The target is the cobalamin biosynthesis protein CbiX, or possibly one domain of it. The site is a helical face together with the neighboring strands and loops.

Target sequence: MAGRALVLFAHGARDARWREPFDRLRERLAAQQPDVDTRLAFLELMAPDLPGTIADLAANGTQSITIVPVFFGQGGHLRRDLPALVAQCTQAHPALSIRCADAVGEDDAVLDAIAGYCVRQLG

Starting nanobody (VHH): EVQLVESGGGLVQPGGSLRLSCAASGSFFEVELMAWYRQAPGKGRELVAGIIFGDNIKYADSVKGRFTISRDNAKNTLYLQMNSLRPEDTAVYYCAFLLEVRRGGELEQYWGQGTLVTVSS

All structures and binding effects here come from calculation, not experiment. Numbering is sequential along each chain and follows no antibody scheme. Each round makes replacements in the parent, meaning the best nanobody so far, and is judged against it.

## Round 1

Glu100→Asp, Arg102→Phe and Leu107→Ile, all in CDR3, sharply reduce predicted binding. In the parent, Arg102 forms a salt bridge with target Asp102, while Leu107 rests against target Pro83, Val86 and Cys100 and pairs its backbone with that cysteine. Phenylalanine cannot keep the salt bridge, but the variant has no reliable pose, so the cause is uncertain.

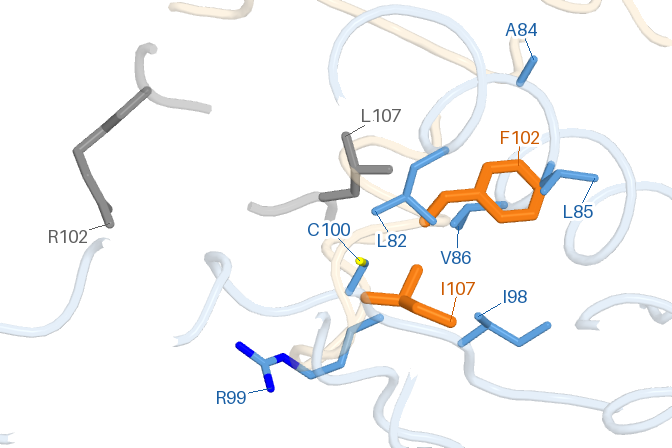
Arg102→Phe and Leu107→Ile are overlaid on the parent's pose near target Val86 and Cys100, with old side chains gray, new ones orange and target residues blue. These views use one predicted model apiece and draw its polar contacts as dashes; the discussion ignores those that don't recur across predictions.

## Round 2

Leu33→Glu in CDR1 and Gly105→Pro in CDR3 are strongly disfavored by the calculation, which finds no convincing complex. Leu33 normally lies against target Thr90 and Gln91, where burying a charge could be costly. Proline may also restrict the loop where Gly105 grazes target Cys100 and Asp102.

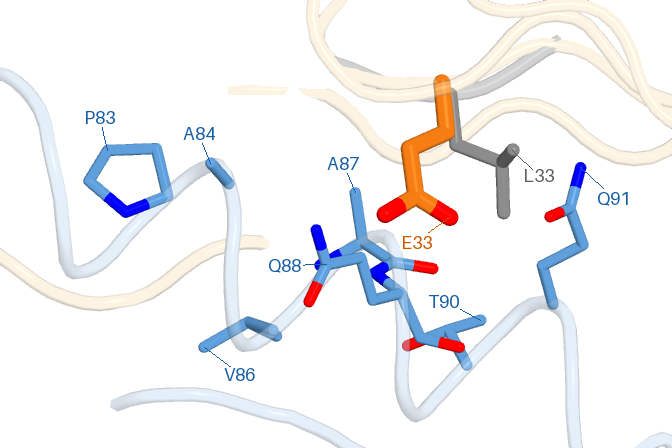
Leu33→Glu is placed on the parent's pose beside target Ala87, Thr90 and Gln91.

## Round 3

With Glu100→Arg, Gly105→Leu and Glu106→Leu in CDR3, predicted binding is greatly improved, and this becomes the parent. Where glycine offered almost nothing, Leu105 nestles among target Pro69, Gln74, Leu78, Arg79 and Pro83, and its backbone hydrogen-bonds to target Asp102. Arg100 turns a marginal contact with target Arg79 into a hydrogen bond to its backbone.

Leu106 gives up a salt bridge to target Arg99 but keeps its other contacts and removes a negative charge beside target Asp102. New nonpolar burial and less repulsion plausibly explain the gain, though the three replacements cannot be separated.

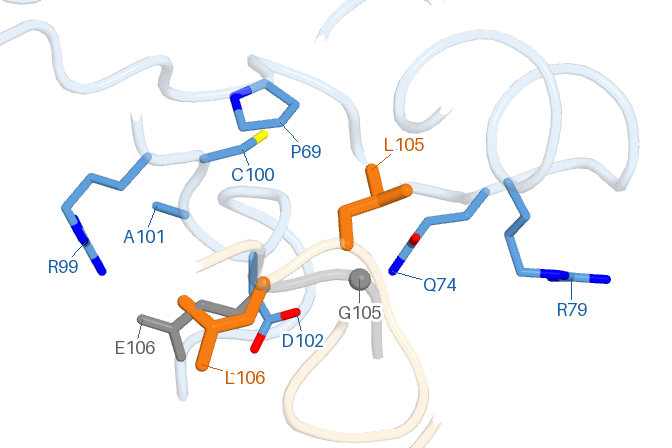
Gly105→Leu and Glu106→Leu appear with target Pro69, Gln74, Arg79, Arg99 and Asp102.

## Round 4

Phe53→Gly in CDR2 plus Arg103→Gly in CDR3 ranks better, and both carry forward. Position 53 has no lasting target contact either way. Arg103 only skimmed target Asp102, whereas Gly103 makes a backbone hydrogen bond to target Arg79, and Leu105 now also reaches target Leu82. Glycine's flexibility may let the loop settle closer.

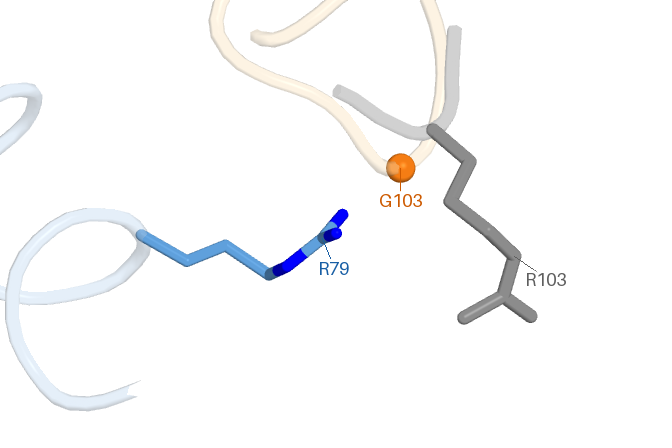
Arg103→Gly is shown with target Arg79.

## Round 5

Leu33→Asp in CDR1 and Gln109→Glu in CDR3 give what is expected to be a much weaker binder, with no dependable pose. Gln109 was only at the fringe of the interface. Suspicion therefore falls on again putting an acid where Leu33 meets target Thr90 and Gln91, although neither replacement is tested alone.

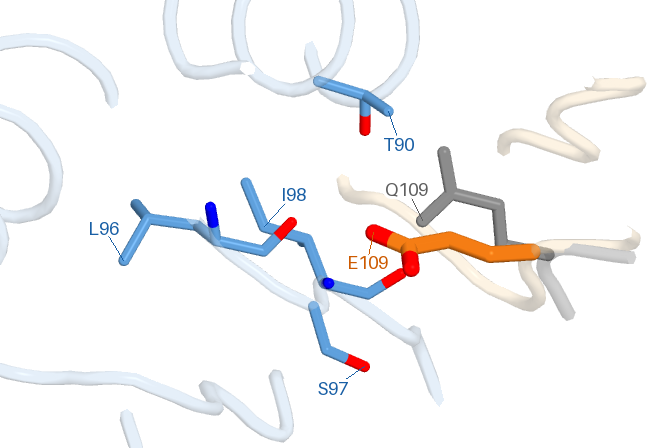
Gln109→Glu is overlaid on the parent's pose near target Thr90, Leu96, Ser97 and Ile98.

## Round 6

The CDR3 pair Arg100→Leu and Glu108→Leu ranks far worse and cannot be placed with confidence. Leucine can supply neither Arg100's hydrogen bond to the target Arg79 backbone nor Glu108's salt bridge with target Arg99, so lost polar interactions are a likely cause.

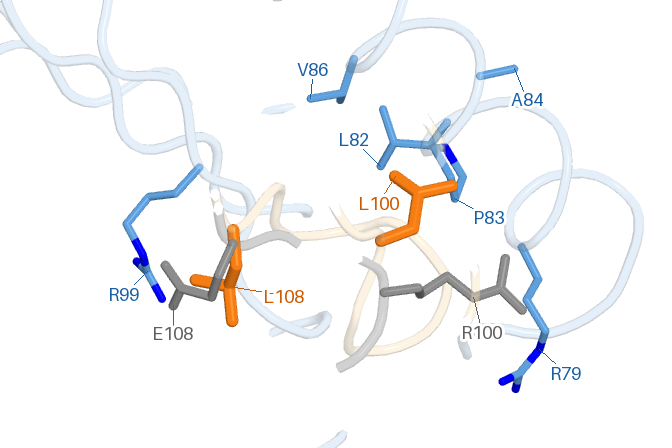
Arg100→Leu and Glu108→Leu are drawn on the parent's pose with target Arg79, Pro83 and Arg99.

## Round 7

After Leu33→Ile in CDR1 and Lys58→Arg in CDR2, the modelled interface deteriorates greatly. Ile33 keeps target Thr90 and Gln91 and adds Ala87, but the binder's Ile52 loses its hold on target Ala87 and Gln88. Arg58 only brushes target Gln91, which lysine lay against. The branched isoleucine may disturb neighboring packing, though arginine could share the blame.

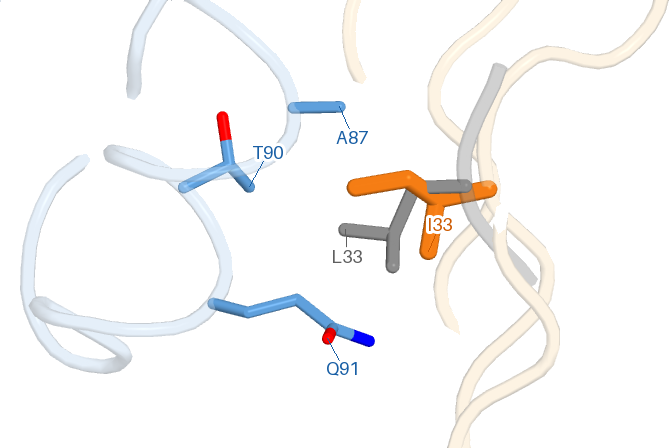
Leu33→Ile is shown against target Ala87, Thr90 and Gln91.

## Round 8

Leu107→Phe with Glu108→Thr, both in CDR3, leaves predicted binding much reduced and the pose uncertain. The ring may be too bulky for leucine's place by target Pro83, Val86 and Cys100, and threonine lacks the charge to pair with target Arg99.

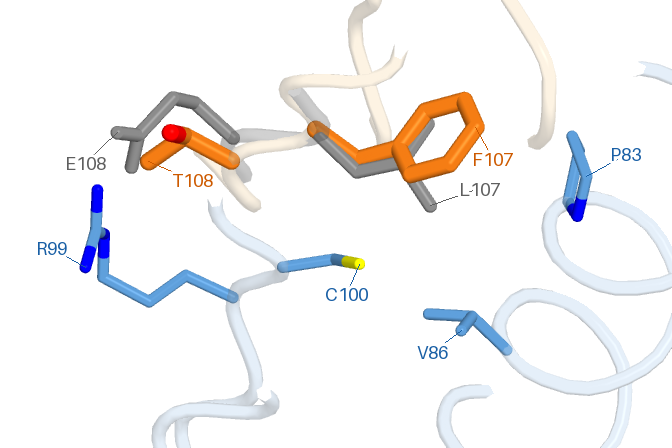
Leu107→Phe and Glu108→Thr appear with target Pro83, Val86, Arg99 and Cys100.

## Round 9

Ile51→Val in CDR2, with Leu105→Lys and Leu107→Met in CDR3, ranks worse. Position 51 stays peripheral, and methionine preserves leucine's contacts. Lys105 hydrogen-bonds backbone to backbone with target Asp102 but loses all of leucine's packing, suggesting that this patch prefers a nonpolar side chain. Arg100's hydrogen bond to target Arg79 and Arg102's salt bridge to target Asp102 also disappear.

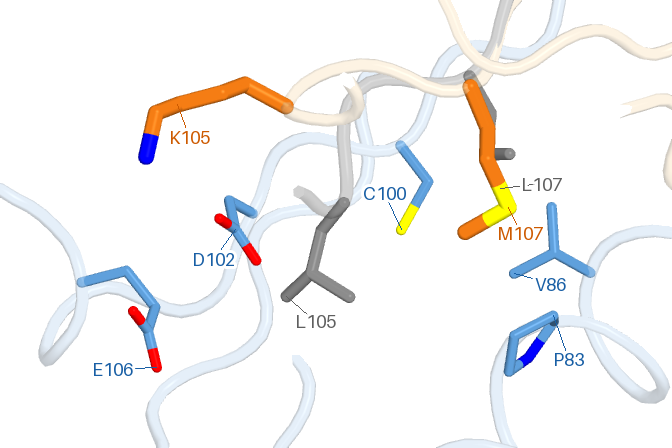
Leu105→Lys and Leu107→Met are shown near target Pro83, Val86, Cys100 and Asp102, with the parent laid onto the new pose.

## Round 10

Leu33→Ile, Ile52→Val and Leu107→Pro, one in each CDR, are heavily disfavored by the calculation. No trustworthy pose emerges. Proline lacks an amide hydrogen and could disrupt backbone pairing with target Cys100, while the other two replacements reshape side chains that meet the target helix around Gln91.

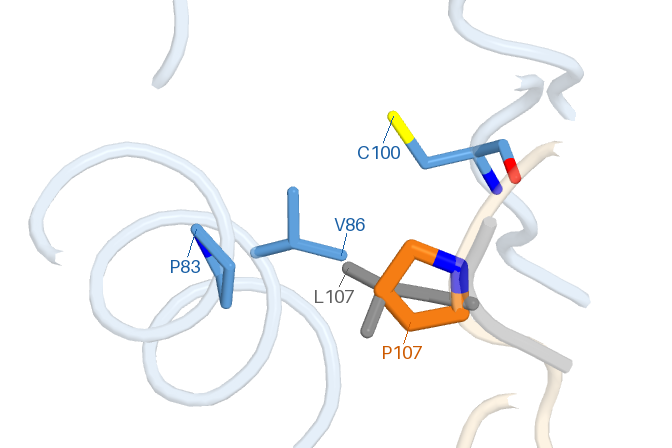
Leu107→Pro is set on the parent's pose beside target Pro83, Val86 and Cys100.

## Round 11

Combining Leu33→Ile in CDR1 with Gly103→Thr in CDR3 greatly reduces predicted binding, leaving no well-defined complex. Threonine may resist the conformation that lets Gly103 bond to target Arg79. Ile33 has now appeared in three poorly ranked variants, which makes it suspect, though it always has company.

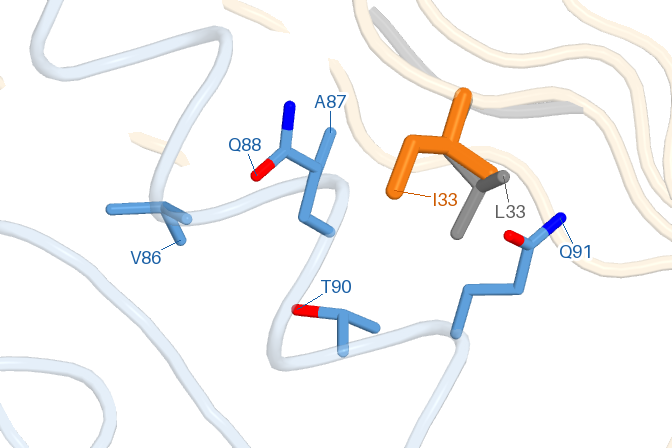
Leu33→Ile is overlaid on the parent's pose near target Ala87, Thr90 and Gln91.

## Round 12

Glu32→Ile in CDR1 and Val101→Leu in CDR3 are favored by the calculation and join the parent. Position 32 rests on target Pro83 before and after, and position 101 makes no persistent contact, so the contacts alone do not explain the gain. A hydrocarbon side chain may simply suit the proline ring better than a carboxylate does.

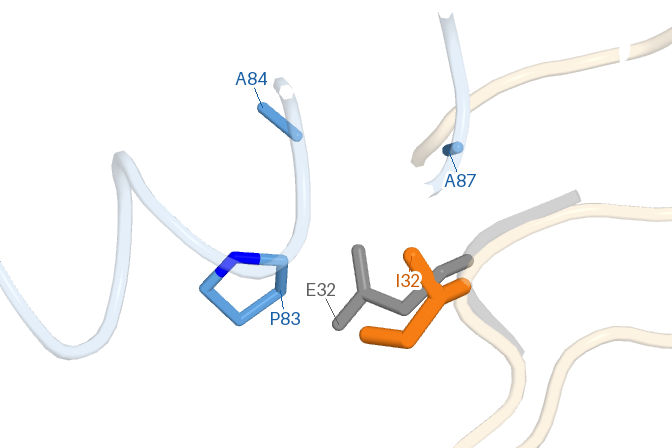
Glu32→Ile is shown with target Pro83, Ala84 and Ala87.

## Round 13

With Ile52→Asn and Lys58→Tyr in CDR2, the nanobody is expected to be a weaker binder. Ile52 covered target Ala87, Gln88 and Gln91, whereas the polar asparagine holds none of them. Tyr58, like the lysine, only grazes target Gln91 and apparently offers no compensation.

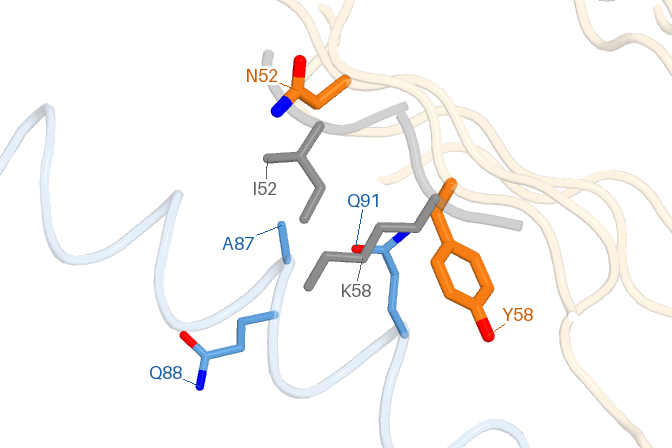
Ile52→Asn and Lys58→Tyr appear beside target Ala87, Gln88 and Gln91.

## Round 14

Ile52→Tyr in CDR2, with Gly104→Ala and Leu107→Trp in CDR3, ranks far worse and yields no reliable pose. Ile52 and Leu107 both fit against the target helix, and large aromatic rings in their places may crowd it.

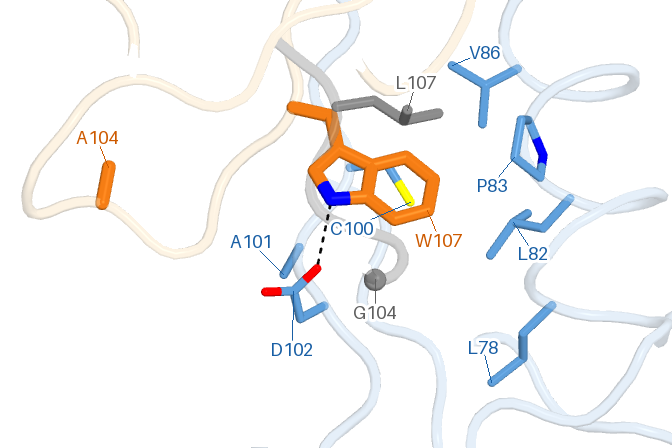
Leu107→Trp and Gly104→Ala are drawn with target Pro83, Val86, Cys100 and Asp102.

## Round 15

The adjacent CDR3 replacements Leu105→Asp, Leu106→Ile and Leu107→Arg severely reduce predicted binding, and the binding mode is unresolved. The parent's Leu105 and Leu107 cover largely nonpolar surface, including target Leu78, Pro83 and Val86. Charged groups would probably gain little there in return for shedding water.

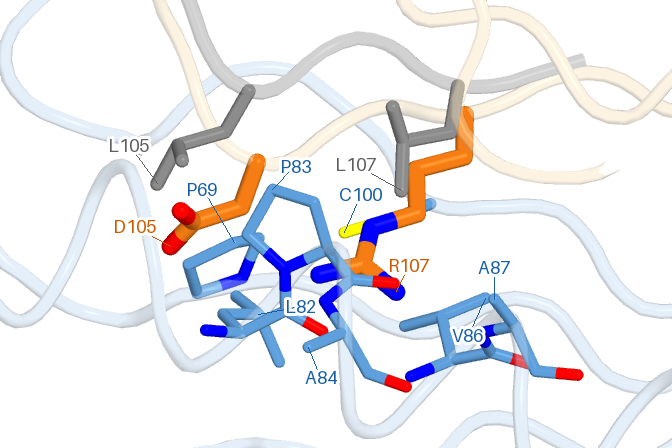
Leu105→Asp and Leu107→Arg are placed on the parent's pose near target Pro69, Pro83, Val86 and Cys100.

## Round 16

With Ile32→Val, Ile52→Phe and Leu107→Ile across the three CDRs, the modelled interface deteriorates. Val32 still meets target Pro83, but Phe52 trades target Ala87 and Gln88 for Thr90. Ile107 keeps its backbone pairing, yet both it and the binder's Leu98 lose target Val86. New contacts form with target Gln91 and Pro94, but they seem not to repay the packing lost along the helix.

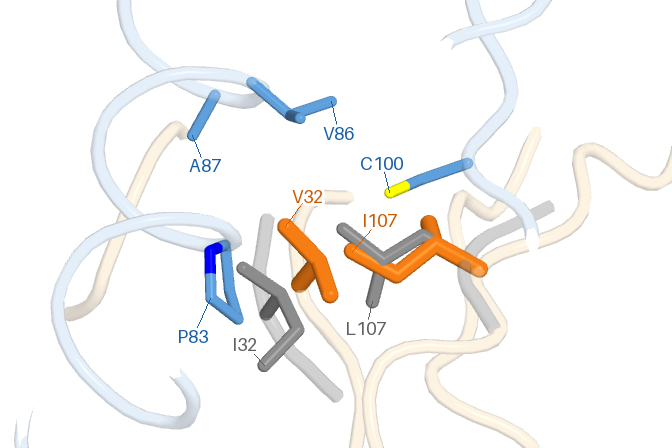
Leu107→Ile and Ile32→Val appear with target Pro83, Val86, Ala87 and Cys100.

## Round 17

Gly104→Ala and Leu105→Val in CDR3 are disfavored by the calculation. Ala104 takes over contact with target Gln74 and Arg79, while Val105 meets target Leu78, Leu82 and Asp102 but misses Pro69 and Pro83. Binder positions 103 and 105 also lose their backbone hydrogen bonds. Valine seems too short to seat the loop as leucine does.

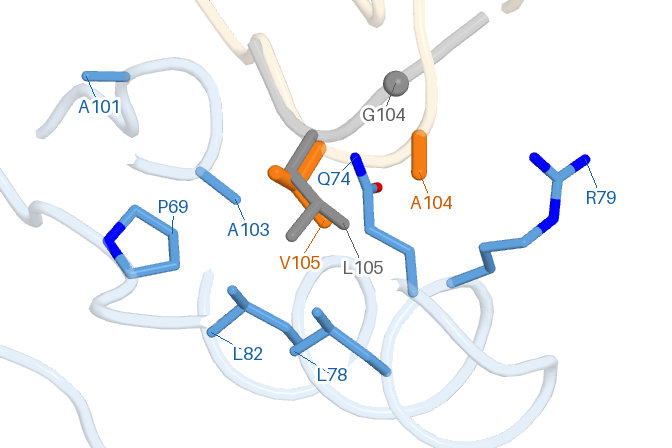
Leu105→Val and Gly104→Ala are shown among target Pro69, Gln74, Leu78 and Arg79.

## The resulting design

The best design is the one from round 12, and it ranks far better than the start. It carries Glu32→Ile, Phe53→Gly, Glu100→Arg, Val101→Leu, Arg103→Gly, Gly105→Leu and Glu106→Leu, and its interface is predicted with confidence.

Final sequence: EVQLVESGGGLVQPGGSLRLSCAASGSFFEVILMAWYRQAPGKGRELVAGIIGGDNIKYADSVKGRFTISRDNAKNTLYLQMNSLRPEDTAVYYCAFLLRLRGGLLLEQYWGQGTLVTVSS

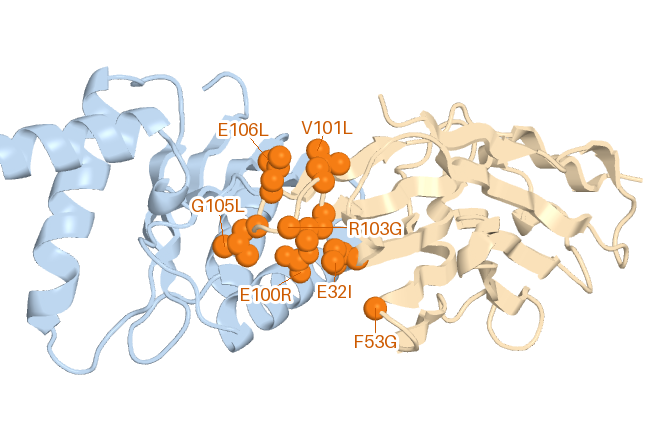
The whole final complex shows the target in pale blue and the binder in pale orange, with side chains that differ from the start as orange spheres.

## What this target wants

The predictions favor a CDR3 that combines aliphatic packing with backbone hydrogen bonds. Leu105 fills the patch around target Pro69, Leu78 and Pro83, Leu106 lies on target Ala101, and Leu107 covers target Val86 while pairing with target Cys100. Around them, the favored designs keep Arg100 and a flexible Gly103 bonded to target Arg79, and an acidic Glu108 opposite target Arg99. Along the target helix from Pro83 to Gln91, the preference is for medium-sized nonpolar side chains: the binder's Ile32, Leu33, Ile52 and Leu98.

The calculations argue against acids or isoleucine at binder position 33, charged or shorter side chains at 105, and polar, smaller or aromatic residues at 52. Every variant that replaces Leu107 or Glu108 also ranks worse. Because all replacements come in combinations, these are inferred preferences, best supported where several rounds agree.